# Mutating a minibinder against a putative O-methyltransferase

The target is a putative O-methyltransferase from Gammaproteobacteria, or possibly one domain of it.

Target sequence: MKLKELLEELETLGKENDASVEQKDRKYLNITRDTGEFLSVLIKAGAVRQVLEIGTSNGYSTLWIASALPEDGHVTTLEVSPFKISQAKSNFKRANLDHKITVVQMGAVDYLGQASRLYDLVFLDADRASYVQVADQIVSLIRPGGILVCDNAVSHAEELREFIDFVDSTGGFTTTTVPVGKGEFVACKKT

Starting minibinder, 63 residues: SARDVSRSDLRLAYRFYFFFGGRPVRKQRRYLVRRFGQEVYDALVEAFRRGLTADEFIRAVKA

Backbone model:
Amino acid sequence: MKLKELLEELETLGKENDASVEQKDRKYLNITRDTGEFLSVLIKAGAVRQVLEIGTSNGYSTLWIASALPEDGHVTTLEVSPFKISQAKSNFKRANLDHKITVVQMGAVDYLGQASRLYDLVFLDADRASYVQVADQIVSLIRPGGILVCDNAVSHAEELREFIDFVDSTGGFTTTTVPVGKGEFVACKKT
Amino acid sequence: SARDVSRSDLRLAYRFYFFFGGRPVRKQRRYLVRRFGQEVYDALVEAFRRGLTADEFIRAVKA
Repeated sequence: MKLKELLEELETLGKENDASVEQKDRKYLNITRDTGEFLSVLIKAGAVRQVLEIGTSNGYSTLWIASALPEDGHVTTLEVSPFKISQAKSNFKRANLDHKITVVQMGAVDYLGQASRLYDLVFLDADRASYVQVADQIVSLIRPGGILVCDNAVSHAEELREFIDFVDSTGGFTTTTVPVGKGEFVACKKT
Repeated sequence: SARDVSRSDLRLAYRFYFFFGGRPVRKQRRYLVRRFGQEVYDALVEAFRRGLTADEFIRAVKA
């Protein structure tokens, strides 16, 4: 299946599902298309190879990331829901991108506590209330010159205030919030 | 009051102060004081100087 057709299918599915289900944990809550395009540009411009994504859902954002990576690039994506993992893996296979993606069934707190590698880009697209709790671990995993992107930075700004304040307080990042999609907080780690 | 700060917040404060290496610059210090309070910050300075663990720090604050 062509990637463009799959992405359009997932956009439609996400809108229909999230309008029909009442329980938040059953919603896909996918990023907007322009956020996907934004991530693609950042990945290509930054020569990004190793990505950590926190929050896979059905894999919509992961497909944007994996498709933008060079041939030797890889994305590790975290998801706790076996149901969503199954859907995401199916979508990765449908796009012929499964060889560039590792899905880890683990919460962010546990994964960050054992992760030792550095990433060129970290994308936060999960439970926003938890980010401040692991903020020190998140910033530690970003390679010098690497990028942090945090979704929903305009639509959920108050929820993210403490986390963004922490990142700013380190003095180790050049930061901005970009008015793309629902707002993207972008932080580039100084060298 | 520092005794009124939750144990989870005290543990977070300890992790952030030690992440800053016990030598936070002005912006980092202001963040810690705003988030956790001056009494917690003063206790963190003492905890770092004494080499306390997170559990020892929390016990000292709650005592």

The site spans two helical stretches of the target, V132 to S140 and R161 to T170. It mixes hydrophobic residues (V132, V139, F166) with acidic ones (D136, E162, D165) and neutral polar ones (Q133, S169). The starting binder meets it with L12, R15, F16, F19 and F20 on helix 1, and K27, Q28, Y31 and R35 on helix 2.

All structures and changes in binding here come from computation, not measurement. Each step mutates the reference, meaning the best design so far, and is compared with it.

## Step 1: R15V

Does R15V help or hurt?

Prediction: It hurts. In the reference, the binder's R15 forms a salt bridge with target D136 and hydrogen bonds with Q137 and the backbone of Q133. Short, nonpolar valine can do neither, which probably explains the loss, though the variant cannot be placed reliably on the target. R15 stays.

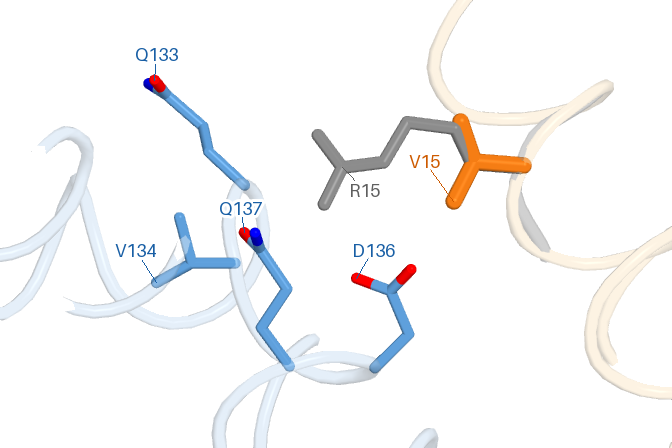
R15V overlaid on the reference pose, with the old side chain gray, the new one orange, and target Q133, V134, D136 and Q137 blue. The close-ups each come from a single predicted structure, whose polar contacts are dashed; the text goes by what most predictions agree on, which may be fewer bonds.

## Step 2: S8A and Y31F

What do S8A and Y31F do to binding?

Prediction: They strengthen it. Binder position 8, on helix 1, makes no lasting target contact before or after. At position 31, either ring rests against target D165, F166 and S169. Alanine may stabilize the helix, or dropping the hydroxyl may make the ring easier to bury, but the effects cannot be separated. Both mutations enter the reference.

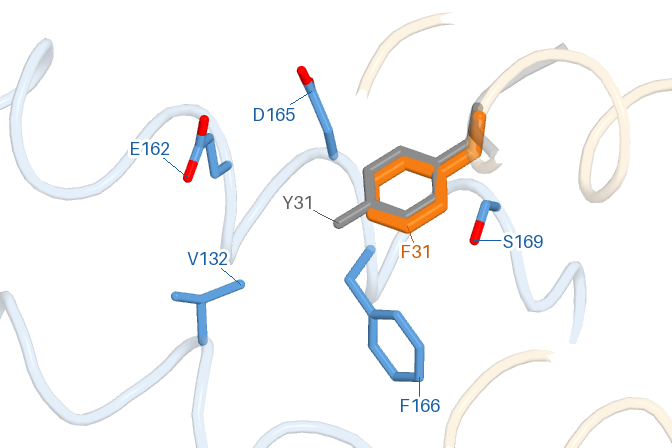
Y31F with target V132, E162, D165, F166 and S169.

## Step 3: R15K and F31G

What do R15K and F31G do to the strength of the complex?

Prediction: They weaken it greatly, and no dependable binding arrangement emerges. Lysine keeps the charge that pairs R15 with target D136, but has less reach and fewer hydrogen-bond donors. Glycine removes the ring lying on target D165, F166 and S169, and may loosen helix 2. Either could be responsible, and neither is kept.

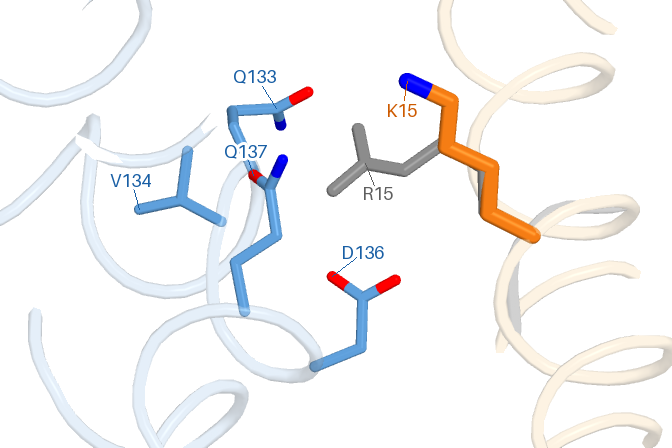
R15K overlaid on the reference pose, with target Q133, V134, D136 and Q137.

## Step 4: V25T

Does V25T help or hurt?

Prediction: It helps. V25, in a binder loop, has no persistent target contact, whereas threonine just grazes target S169. The binder's Q28 also gains a hydrogen bond to the S169 backbone. A small polar side chain may settle the loop beside this polar edge of the site. T25 is carried forward.

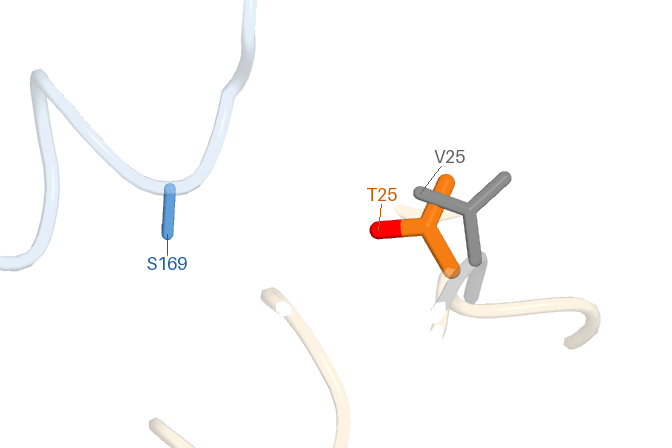
V25T with target S169.

## Step 5: F19L and R35M

What do F19L and R35M do to binding?

Prediction: They weaken it sharply, leaving the binder's placement uncertain. In the reference, F19 lies against target D136, V139 and F166, while R35 leans on target E162 and forms a salt bridge with it. Leucine offers less surface and methionine has no charge, so both could contribute. The reference is unchanged.

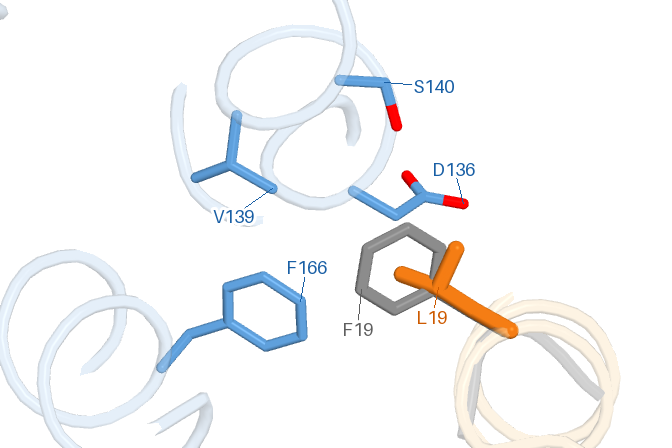
F19L overlaid on the reference pose, with target D136, V139, S140 and F166.

## Step 6: F16L

What does F16L do to the strength of the complex?

Prediction: It weakens it greatly. The binder's F16 nestles among target V132, D136 and F166, and with leucine no convincing bound structure is found. Hydrophobicity alone seems insufficient, and the ring's size and flatness probably matter. F16 stays.

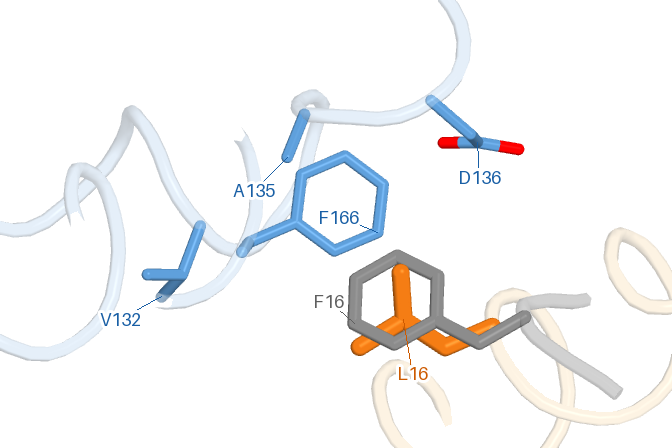
F16L with target V132, A135, D136 and F166.

## Step 7: F18K

Does F18K help or hurt?

Prediction: It helps a great deal. Neither residue at this helix 1 position holds a contact with the target, so contacts do not explain the gain. Lysine might suit an exposed position better, or complement the acidic site from a distance. K18 joins the reference.

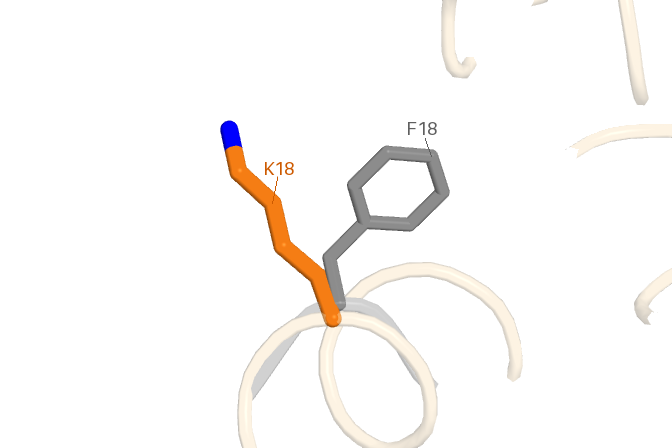
F18K, with no target residue near enough to draw.

## Step 8: F16A

What does F16A do to binding?

Prediction: It weakens binding severely, and the variant has no well-defined position on the target. A methyl group is unlikely to fill the space the ring occupies against target V132, D136 and F166. As with leucine, the result suggests a need for aromatic bulk. The mutation is dropped.

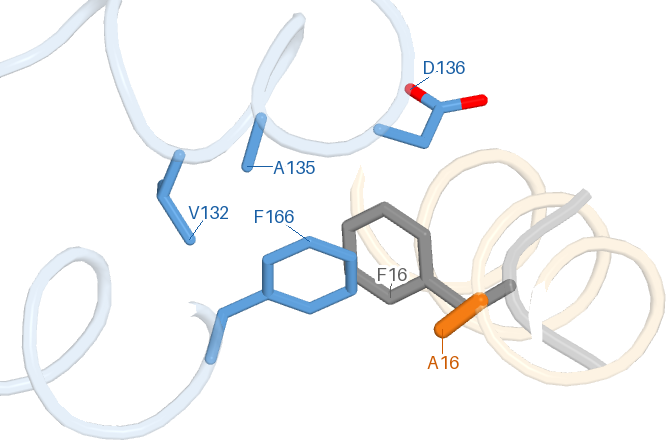
F16A with target V132, A135, D136 and F166.

## Step 9: R34M

What does R34M do to the strength of the complex?

Prediction: Nothing notable. R34, on binder helix 2, forms a salt bridge with target D165 but also sits near the positive target R161. Methionine engages neither. Losing an attraction and a repulsion together may roughly cancel, so a salt bridge is best judged with its neighbors. The reference keeps R34.

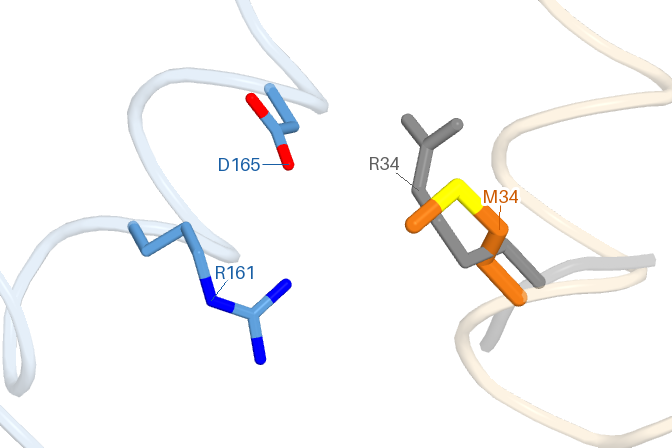
R34M with target R161 and D165.

## Step 10: T25N and K27Y

Do T25N and K27Y help or hurt?

Prediction: They hurt badly. Asparagine loses the loop's light touch on target S169, and tyrosine only brushes that serine where K27 rested against it. K27Y also removes a positive charge near an acidic surface. These modest contact changes do not fully explain so large a drop, or show which mutation causes it. Both are discarded.

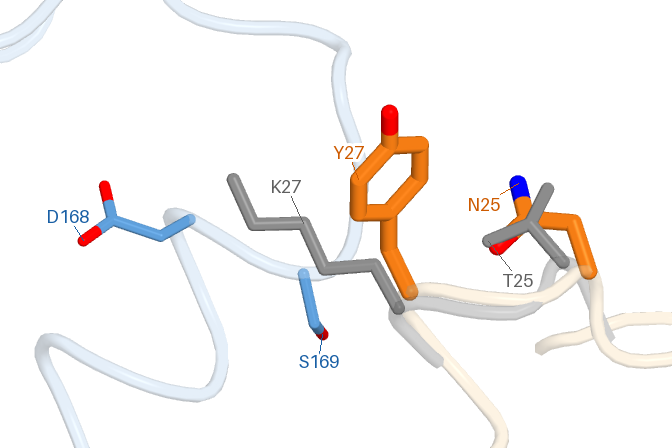
K27Y and T25N with target D168 and S169.

## Step 11: F31L

What does F31L do to binding?

Prediction: It weakens binding. Leucine still meets target D165 and F166 but no longer reaches S169. The binder's R35 also shifts its packing from target E162 to V132. The broader ring appears to cover this patch better, and F31 remains.

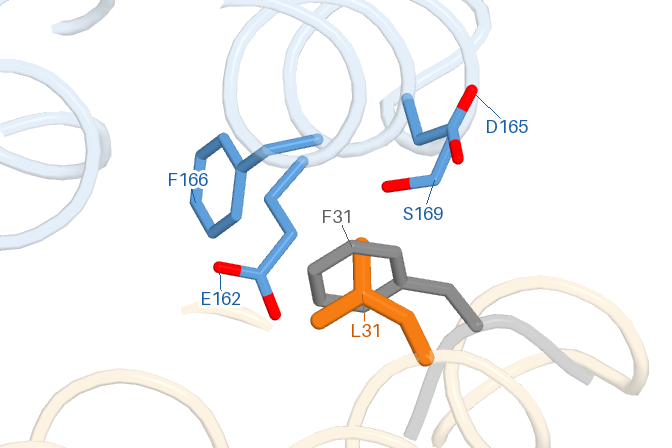
F31L with target E162, D165, F166 and S169.

## Step 12: R15G and F31T

What do R15G and F31T do to the strength of the complex?

Prediction: They weaken it greatly, with no trustworthy bound arrangement. Glycine has no side chain to replace R15's links to target D136 and the Q133 backbone. Threonine is probably too small to span target D165, F166 and S169. Both also tend to destabilize helices. Their shares of the loss are unknown, and the reference stands.

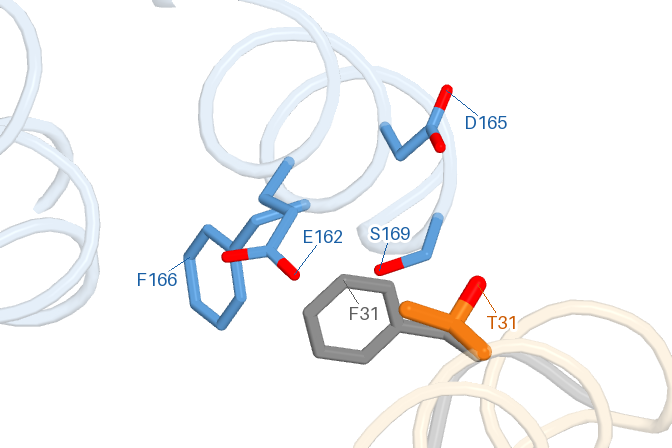
F31T overlaid on the reference pose, with target E162, D165, F166 and S169.

## Step 13: R15E and Q28R

Do R15E and Q28R help or hurt?

Prediction: They hurt severely, and where the binder sits becomes unclear. Glutamate would face target D136 with a like charge, replacing a salt bridge with repulsion. Q28 lies against target S169 and hydrogen bonds to its backbone, a fit the longer arginine may not reproduce. Neither effect is isolated, and neither mutation is kept.

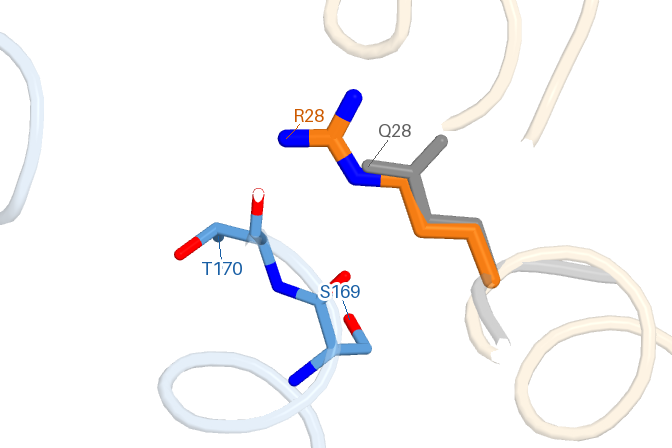
Q28R overlaid on the reference pose, with target S169 and T170.

## Step 14: F16I and R35K

What do F16I and R35K do to binding?

Prediction: They weaken it. Isoleucine retains contact with target F166 but loses V132 and D136. Lysine preserves the packing and salt bridge with target E162 and adds contact with V132. Earlier losses at position 16 make the missing ring the likelier cause, though this pair cannot prove it. The reference is unchanged.

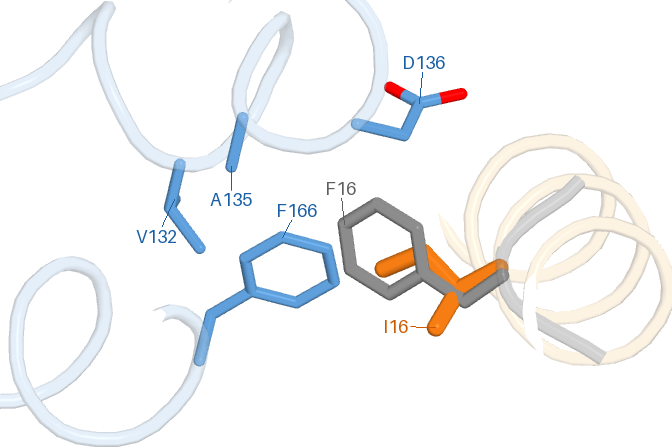
F16I with target V132, A135, D136 and F166.

## Step 15: F19Y and K27H

What do F19Y and K27H do to the strength of the complex?

Prediction: They weaken it greatly. Tyrosine keeps the contacts with target D136, V139 and F166 and adds T170, while histidine still meets target S169. The binder's R15 and F16 gain packing against D136 and A135, respectively. The contacts therefore do not explain the loss. Burying a hydroxyl or giving up lysine's charge may be costly. Neither mutation is adopted.

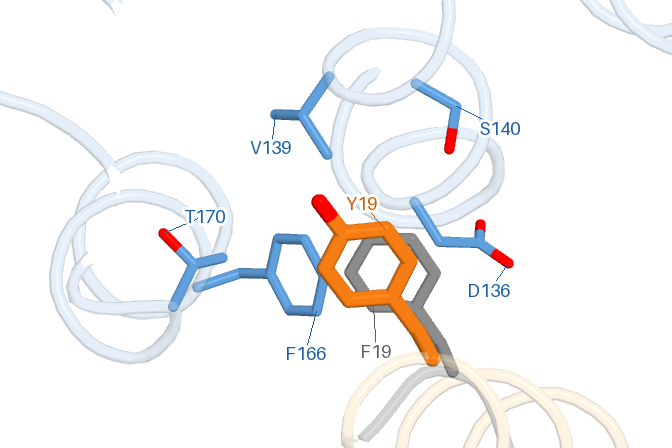
F19Y with target D136, V139, S140, F166 and T170.

## Step 16: F19Y and Q28L

Do F19Y and Q28L help or hurt?

Prediction: They hurt badly. Tyrosine keeps target D136 and V139 but trades F166 for T170. Leucine stays against target S169 without glutamine's hydrogen bond. Elsewhere, the binder's T25 bonds to the S169 backbone, F16 reaches A135 and F20 reaches T170, apparently without compensating. Both F19Y variants fare poorly, which casts suspicion on the hydroxyl, but each carries another mutation. The reference stands.

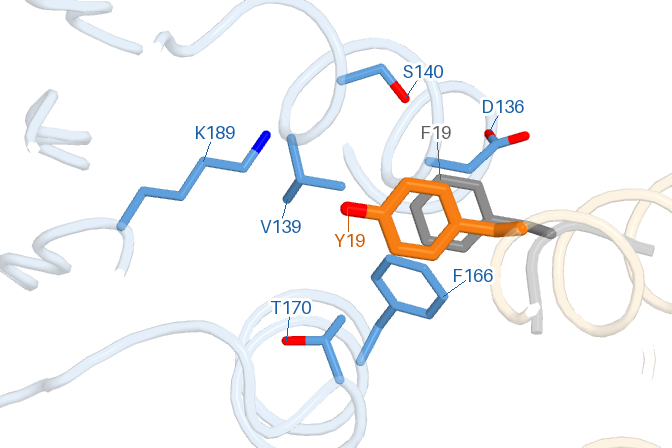
F19Y with target D136, V139, S140, F166, T170 and K189.

## The final design

The best design is the reference from step 7, carrying S8A, F18K, V25T and Y31F. It is predicted to bind far better than the start, and its interface is modelled with confidence.

Final sequence: SARDVSRADLRLAYRFYKFFGGRPTRKQRRFLVRRFGQEVYDALVEAFRRGLTADEFIRAVKA

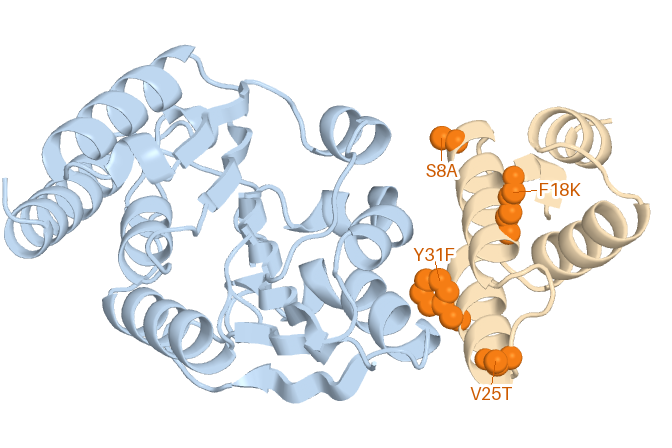
The final complex, with the target pale blue, the binder pale orange, and side chains that differ from the start as orange spheres.

## What this target wants from a binder

The predictions favor a cluster of phenylalanines around target F166, at binder positions 16, 19, 20 and 31. Single mutations support the rings at 16 and 31. The case for F19 rests on paired mutations, and F20 is untested.

Around this cluster, they favor arginine at 15, reaching target D136 and the Q133 backbone, and threonine at loop position 25. The best design also keeps K27 and Q28 against target S169 and R35 paired with target E162, though none is tested alone. Away from direct contact, lysine is strongly preferred to phenylalanine at 18. Position 34 tolerates methionine.

The predictions argue against shrinking the aromatic side chains, replacing R15 and, less certainly, adding a hydroxyl at 19. Extra contacts alone are no guarantee of stronger predicted binding.